Designing a nanobody against a bacterial phosphoserine phosphatase

The target, a bacterial phosphoserine phosphatase: MRTAYCFDLDGTLTRQELLPLIASSVGLEDEIEVLTQATIDGFLPFDKSFKLRVRLLRDANLEWIHSALRQQVELDPHIQAFISARPRQCFVVTGNLDLWVEPVLERLGVRSFTSRARMRDGCLEGVEEILHKGDAVTSLRGEFERIVAVGEGMNDVPMFEAADLRVAYGGVHVPNRVLTGLSDFVVHEGEALCRLLNML

The starting nanobody and first template, numbered sequentially along the chain: QVQLVESGGGLVQVGGSLRLSCVVSGSVFSTGPIGWYRQAPGKRREMVADILFGGDAEYAGSVKGRFTISRDNAKKTSYLQMNNVKPEDTGVYYCRLENYRSYWGQGTQVTVSS

Predicted starting complex, target first:
């Protein structure tokens, strides 16, 4: 049975949330946090909030962002080993912007689904497309018979709804309660996650 | 706007070698697989090789051991080294970048002659 393993990036594969690191690398952490909190509190739709956050960071120095991500992002070594053993079966599924997270995706080295930057003349102009995680999973059905989703946050619900098996991962943050309610398994350490994924 | 431009095609004798290049420009950082496909007259376009962002490569059975795919992520370029070419390698070679969407180049002609 050909199985795909789809991983959320922030707080699943990484120990850090990436957008705050991106914002702090260019001195905009407070501004980005205000928009993030307004989105969490329900005052802004996610799509509008994400576009506004990209706009605030539009002119940020990309090399500073990439340098900060290379230096500060920690990946779980057990999950990295699992992915490295199965590079054609593992996928990163992230709502984050492809332009910003490229260095982290390079370290993982597998296929990824991201929100896409709109570029003009080598500069960030805005958001071309915001990723719907359910669509990403659905797109793999032609290639894979079984899809396992791994995530922790509310934004992973669409991915979980599209998958065959759902694993809530609590190795970094406490998993969202709605997500754990949809999950077939809940694990709290990277090694335990990989043992589970090997048995599936 | 994403553009893929292939180059390096041309006439090559049986048993010879040719190197194709594909440059990705116009924006999107190419974190997805880059692949090479070919289409002979009257046949379907078929995969020749592809390479993940991290360097893991796969090949069609008909070219294993003769062709080598590589990529230079800093230059946003993929290379297809074609060695010991055969008449059945004749066709138009297309570069593909696949992220959430597929992007294709216009193709470069490779003709293998005796």
């Amino acid at each position: 049975m050909r199985t795909a393993y789809c991983f959320d990036l922030d707080g699943t594969l990484t120990r850090q949330e990436l957008l705050p690191l991106i914002a702090s690398s260019v001195g905009l952490e407070d501004e980005i946090e205000v928009l993030t909190q307004a989105t969490i509190d329900g005052f802004l739709p996610f799509d509008k909030s994400f576009k506004l956050r990209v706009r605030l960071l539009r002119d940020a120095n990309l090399e500073w962002i990439h340098s900060a991500l290379r230096q500060q992002v920690e990946l779980d070594p057990h999950i990295q080993a699992f992915i490295s053993a199965r590079p054609r079966q593992c996928f990163v599924v992230t709502g984050n912007l492809d332009l910003w997270v490229e260095p982290v995706l390079e370290r993982l080295g597998v296929r990824s689904f991201t929100s896409r930057a709109r570029m003009r003349d080598g500069c960030l102009e805005g958001v071309e497309e915001i990723l719907h995680k359910g669509d990403a999973v659905t797109s793999l059905r032609g290639e894979f018979e079984r899809i396992v989703a791994v995530g922790e946050g509310m934004n992973d619900v669409p991915m979980f709804e599209a998958a065959d098996l759902r694993v809530a991962y609590g190795g970094v943050h406490v998993p969202n309660r709605v997500l754990t309610g949809l999950s077939d398994f809940v694990v709290h350490e990277g090694e335990a996650l990989c043992r589970l994924l090997n048995m599936l | 706007q994403v553009q893929l431009v292939e180059s390096g095609g041309g006439l090559v004798q049986v048993g010879g070698s040719l190197r194709l290049s594909c440059v990705v420009s116009g924006s999107v950082f190419s974190t997805g697989p880059i692949g090479w496909y070919r289409q002979a007259p009257g046949k379907r376009r078929e995969m020749v090789a592809d390479i993940l962002f991290g360097g893991d490569a796969e090949y069609a059975g008909s070219v294993k051991g003769r062709f080598t795919i590589s990529r230079d992520n800093a230059k946003k370029t993929s290379y297809l080294q074609m060695n010991n070419v055969k008449p059945e390698d004749t066709g138009v070679y297309y570069c593909r970048l696949e992220n959430y969407r597929s992007y294709w180049g216009q193709g470069t002609q490779v003709t293998v002659s005796s």

All structures and changes in binding described here are computed predictions, not measurements.

Q: What does F53H, in the nanobody's CDR2, do?

A: The mutant ranks lower. F53 lies against E102, L105 and E106 on a target helix, whereas the histidine mutant cannot be placed reliably. A more polar ring may suit this spot poorly.

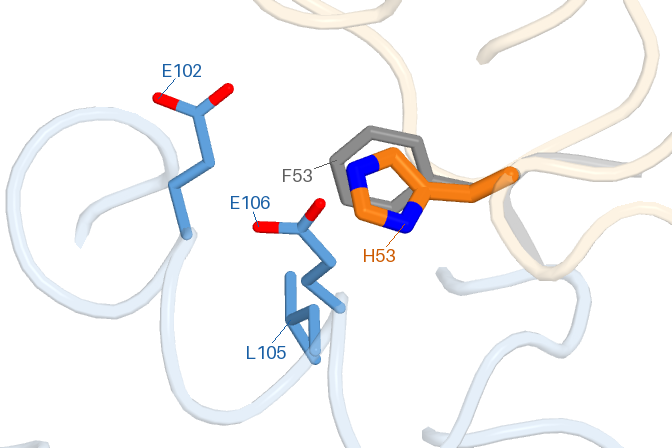
F53H, overlaid on the template's pose near target E102, L105 and E106, with the old side chain gray, the new one orange and target residues blue. In every panel, a dashed line is a polar contact in that particular model; only those that persist from model to model count as bonds in the text.

Q: How does I51Y, also in CDR2, fare?

A: It is predicted to be deleterious. I51 only grazes the target's R88, yet tyrosine leaves the binding mode uncertain. So faint a contact does not explain the loss.

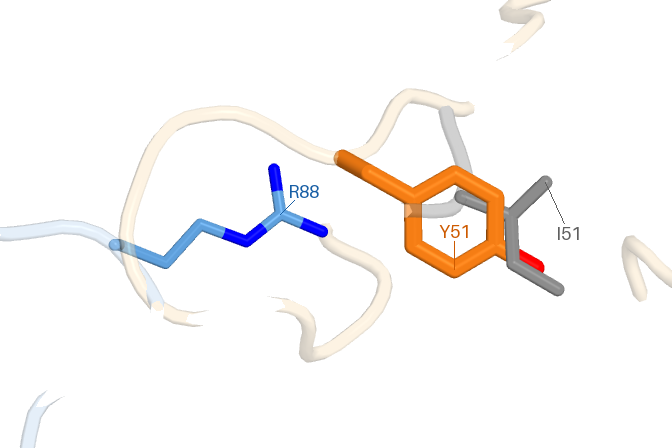
I51Y, overlaid on the template's pose near target R88.

Q: What about P33S in CDR1?

A: This swap is expected to enhance affinity. Serine touches the target's R111 as proline did, and the binder's T31 gains a backbone-to-backbone hydrogen bond with S112 on a target strand. A more flexible loop may allow that pairing. The mutant becomes the template.

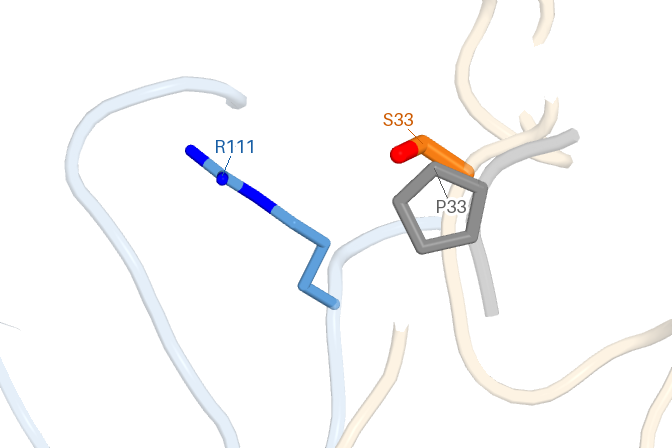
P33S beside target R111.

Q: What follows from D50I in CDR2?

A: The mutant ranks far lower. D50 forms a salt bridge and a backbone hydrogen bond with R88, in a target loop. Isoleucine offers no charge to pair with arginine, and no dependable pose emerges.

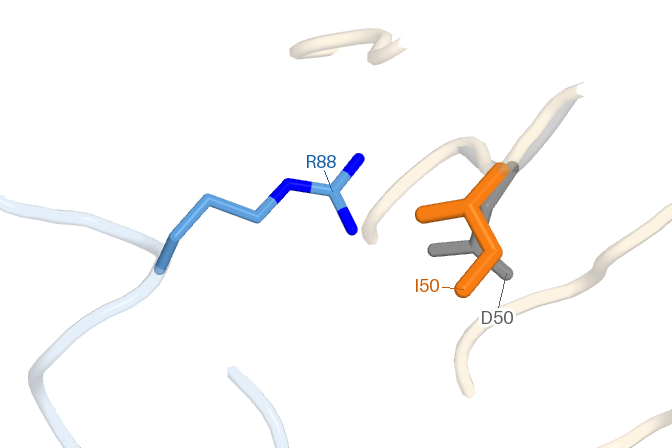
D50I, overlaid on the template's pose near target R88.

Q: How does S33P/Y100E, spanning CDR1 and CDR3, compare?

A: The pair is predicted to be beneficial. The restored proline still meets the target's R111. Y100 lay against the target's F113 and L131, while E100 forms a salt bridge with its R116. The pose shifts: binder T31 trades its bond to target S112 for contact with E106, and binder L52 leaves R111.

This mutant becomes the template. It differs from the starting design only by Y100E, which points to glutamate as the source of the gain.

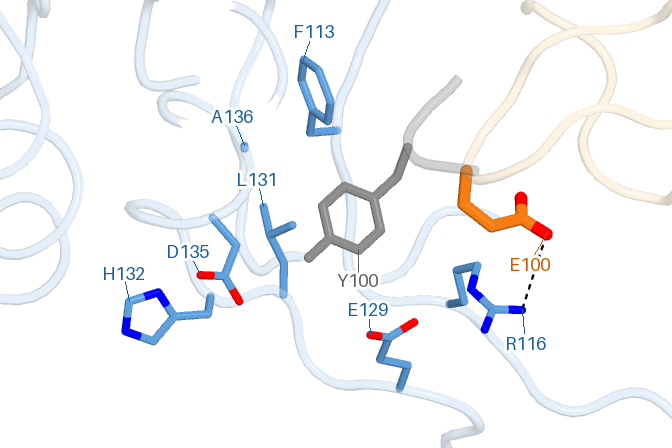
Y100E among target residues including F113, R116 and L131.

Q: What does D50G do?

A: It is expected to reduce affinity sharply. Glycine removes the side chain that pairs with the target's R88, and the complex has no convincing arrangement. Isoleucine's bulk was therefore probably not the main problem.

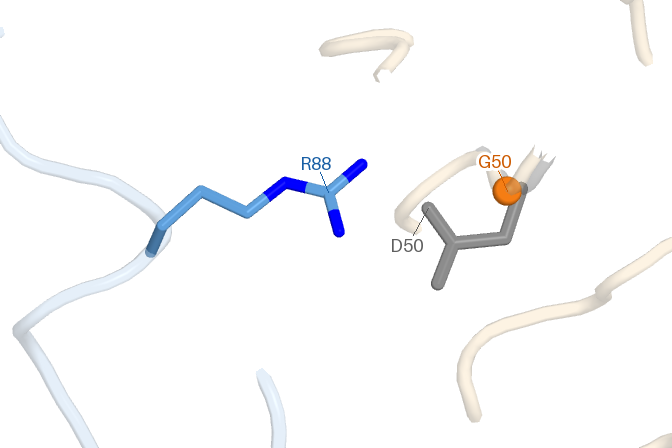
D50G, overlaid on the template's pose near target R88.

Q: And E58M in CDR2?

A: The swap is predicted to be neutral. Methionine keeps glutamate's contact with the target's R88 but loses the salt bridge, while binder R101 gains one with target E129. The charge at 58 seems less important than that at 50. The template keeps E58.

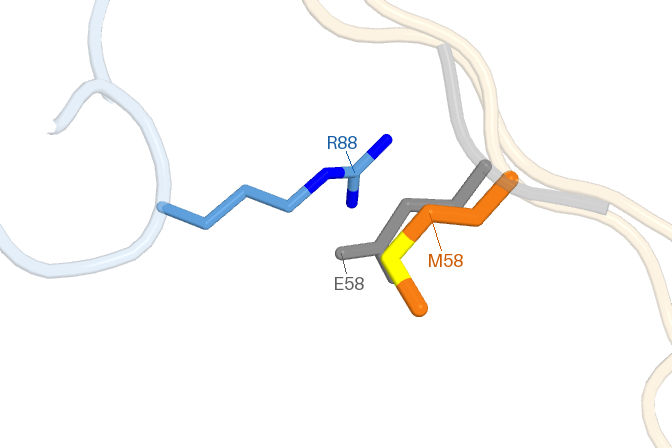
E58M beside target R88.

Q: What happens with A57I in CDR2?

A: The mutant ranks about level with the template and is not kept. Both side chains merely brush the target's R88. New contacts elsewhere, binder V28 with target D98 and binder R101 with target E129, bring no clear gain.

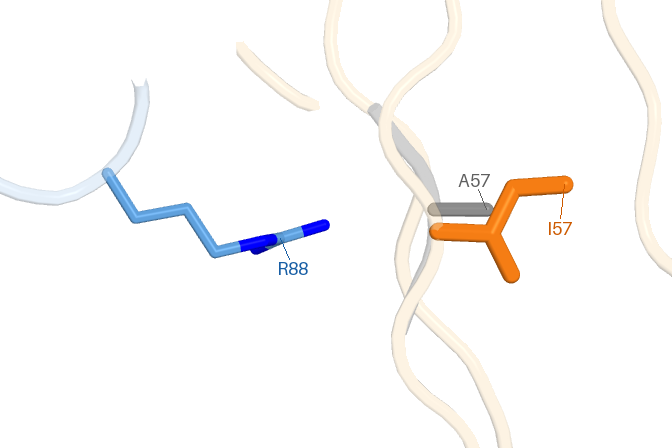
A57I near target R88.

Q: How does I51T fare?

A: It ranks much lower. The faint contact with the target's R88 gives way to an uncertain pose. Since both a larger and a smaller residue do worse, I51 may support CDR2 from within the nanobody, though the interface contacts cannot show this.

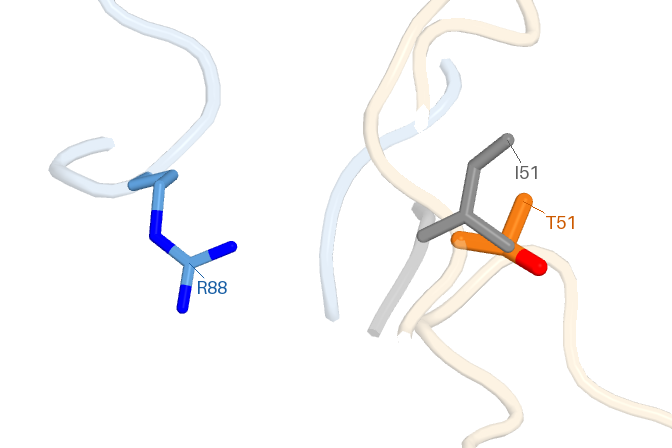
I51T near target R88.

Q: What is the effect of D50R?

A: It is predicted to be strongly deleterious. The acid that paired with the target's R88 becomes a positive group likely to repel it, and no reliable docking is found.

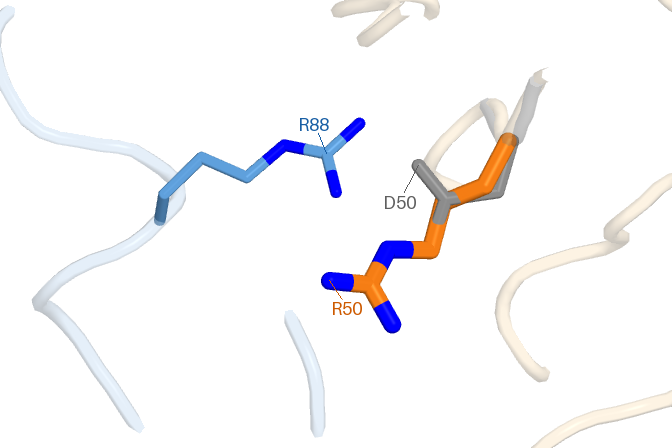
D50R, overlaid on the template's pose near target R88.

Q: What about F29S in CDR1?

A: Affinity is expected to stay about the same. F29 rests against the target's L105, while serine has no lasting target contact. That hydrophobic contact appears dispensable, but the template is unchanged.

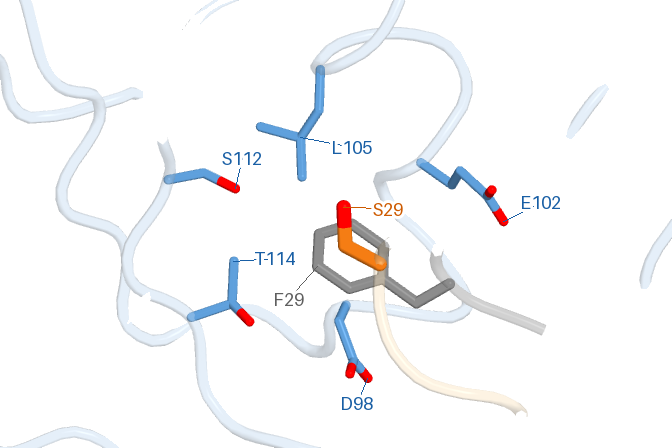
F29S near target residues including D98, E102 and L105.

Q: How does D50H compare?

A: This mutant ranks far below the template. Histidine can form hydrogen bonds but cannot replace aspartate's salt bridge to the target's R88, and the pose is left unresolved.

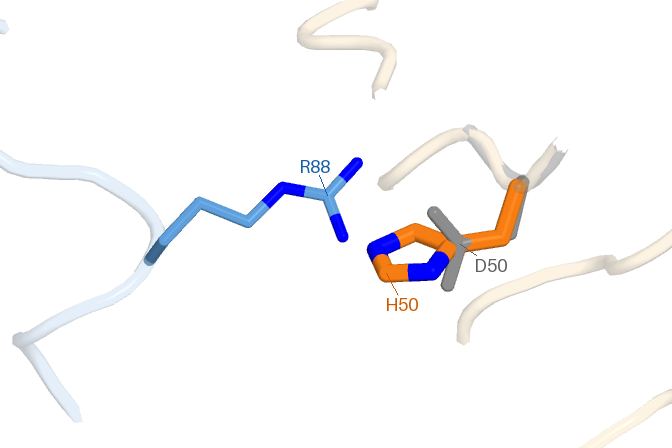
D50H, overlaid on the template's pose near target R88.

Q: What does E58G do?

A: It is predicted to be neutral and is not carried forward. Glycine loses the salt bridge and hardly reaches the target's R88, while the binder's D56 gains contact with that arginine. As with methionine, the acid at 58 looks optional.

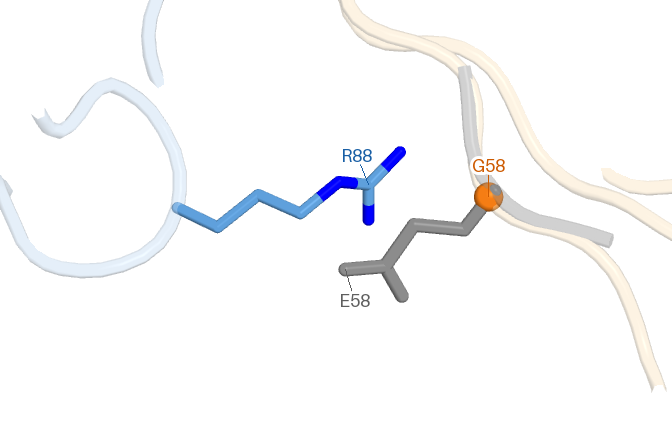
E58G near target R88.

Q: And D56Y in CDR2?

A: The swap is expected to enhance affinity. D56 touched the target's P87 and formed a salt bridge with R88. Tyrosine gives up the bridge, keeps the backbone hydrogen bond to R88, and spreads across target S84, P87 and G109. Broad contact from a ring may be worth more here than another acid.

Elsewhere, binder F53 gains contact with target E102 and L105, and framework N73 hydrogen bonds to target E106, which binder T31 leaves. Binder R101 is no longer near the like-charged target R116. This is the new template.

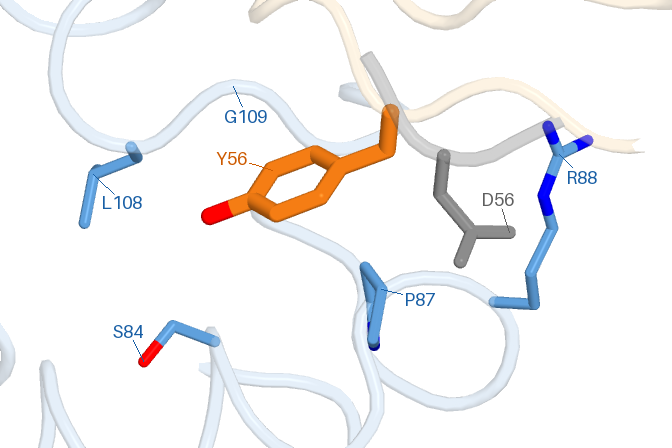
D56Y among target residues including S84, P87, R88 and G109.

Q: What follows from D50Q?

A: A large drop in affinity is predicted. Glutamine is polar but uncharged, so the salt bridge to the target's R88 cannot form, and the binder has no well-defined placement. Polarity alone seems insufficient.

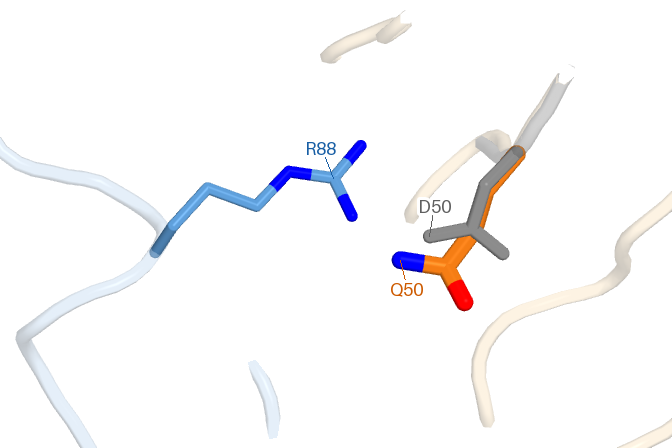
D50Q, overlaid on the template's pose near target R88.

Q: How does E100Q in CDR3 fare?

A: It ranks higher and becomes the template. Glutamine gives up the salt bridge to the target's R116, instead lying against F113 and hydrogen bonding to the backbone of T114. Binder R101 gains a salt bridge with target E129, despite nearing R116 again. Glutamine may succeed by combining a contact like tyrosine's with a polar bond to the strand.

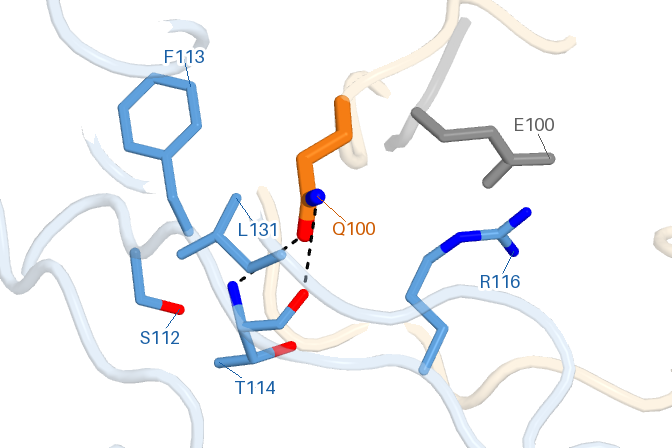
E100Q among target residues including F113, T114 and R116.

Q: What is the effect of P33Y?

A: It is predicted to be strongly deleterious. Tyrosine still touches the target's R111, and binder V28, S30 and T31 gain contacts with target D98, E102 and S112, respectively. However, binder S27 loses target M119, and binder F53 loses target E102 and L105. The large ring may force a poorer fit than proline or serine allows.

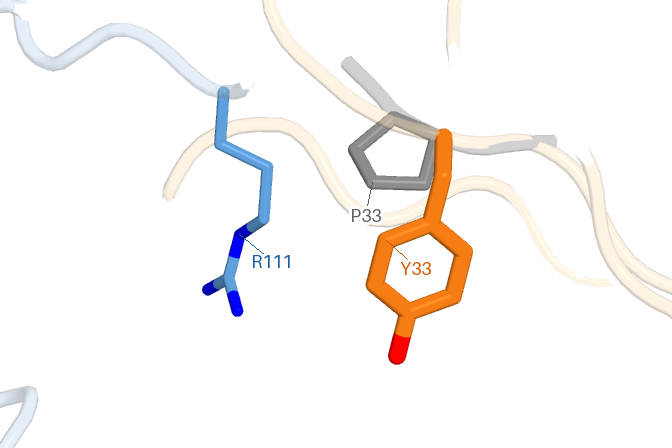
P33Y beside target R111.

Q: What about F53V?

A: The swap is predicted to be beneficial and is kept. F53 lay against the target's E102, L105 and E106, whereas valine touches G109 in the following loop. Binder N73 loses its hydrogen bond to E106, but CDR1 gains: S27 bonds to target D98 and touches L99, and V28 meets target R116. A compact nonpolar residue may let the neighbouring loops settle better, and histidine's result also fits a preference for nonpolar groups.

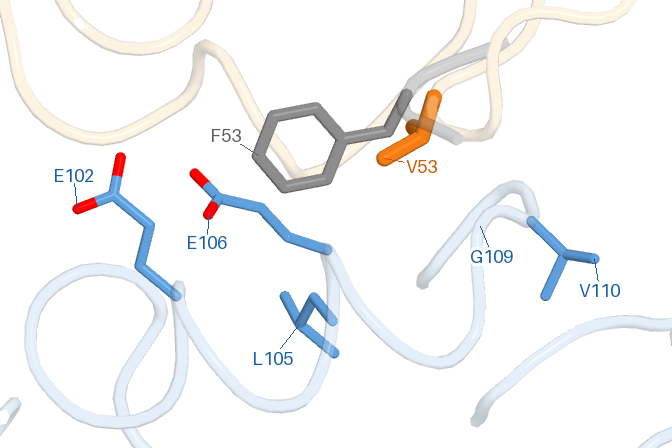
F53V near target residues including E102, L105, E106 and G109.

The best design carries F53V/D56Y/Y100Q and ranks far higher than the start, with a confidently predicted interface: QVQLVESGGGLVQVGGSLRLSCVVSGSVFSTGPIGWYRQAPGKRREMVADILVGGYAEYAGSVKGRFTISRDNAKKTSYLQMNNVKPEDTGVYYCRLENQRSYWGQGTQVTVSS

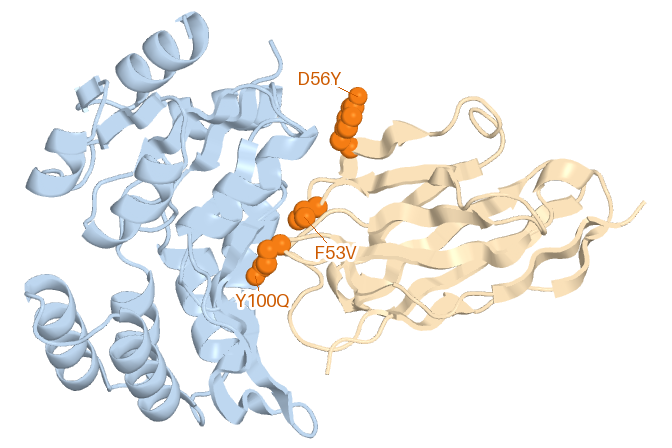
The final complex, with the target pale blue, the binder pale orange and side chains that differ from the start as orange spheres.

The predictions favor a binder that holds the target's R88 with aspartate at position 50, since hydrophobic, tiny, polar and positive replacements all rank far lower. Isoleucine is preferred at 51. Other acids facing R88 matter less: 58 tolerates losing its charge, and 56 does better as tyrosine, although its backbone hydrogen bond is its only steady contact in the final model. Position 53 favors a small nonpolar side chain beside target G109, to which binder G54 makes a backbone bond.

Along the target's stretch from R111 to T114, the models favor a small residue at binder position 33 and glutamine at 100, supported by a backbone bond from binder T31 and a salt bridge from binder E98 to R111. Binder S27, S30 and K76 supply polar partners for the acidic target helix bearing D98, E102 and E106, though these positions are not tested by swaps. Positions 29 and 57 tolerate the changes tried. The predictions argue against replacing D50 or I51, adding a bulky ring at 33, or placing histidine at 53.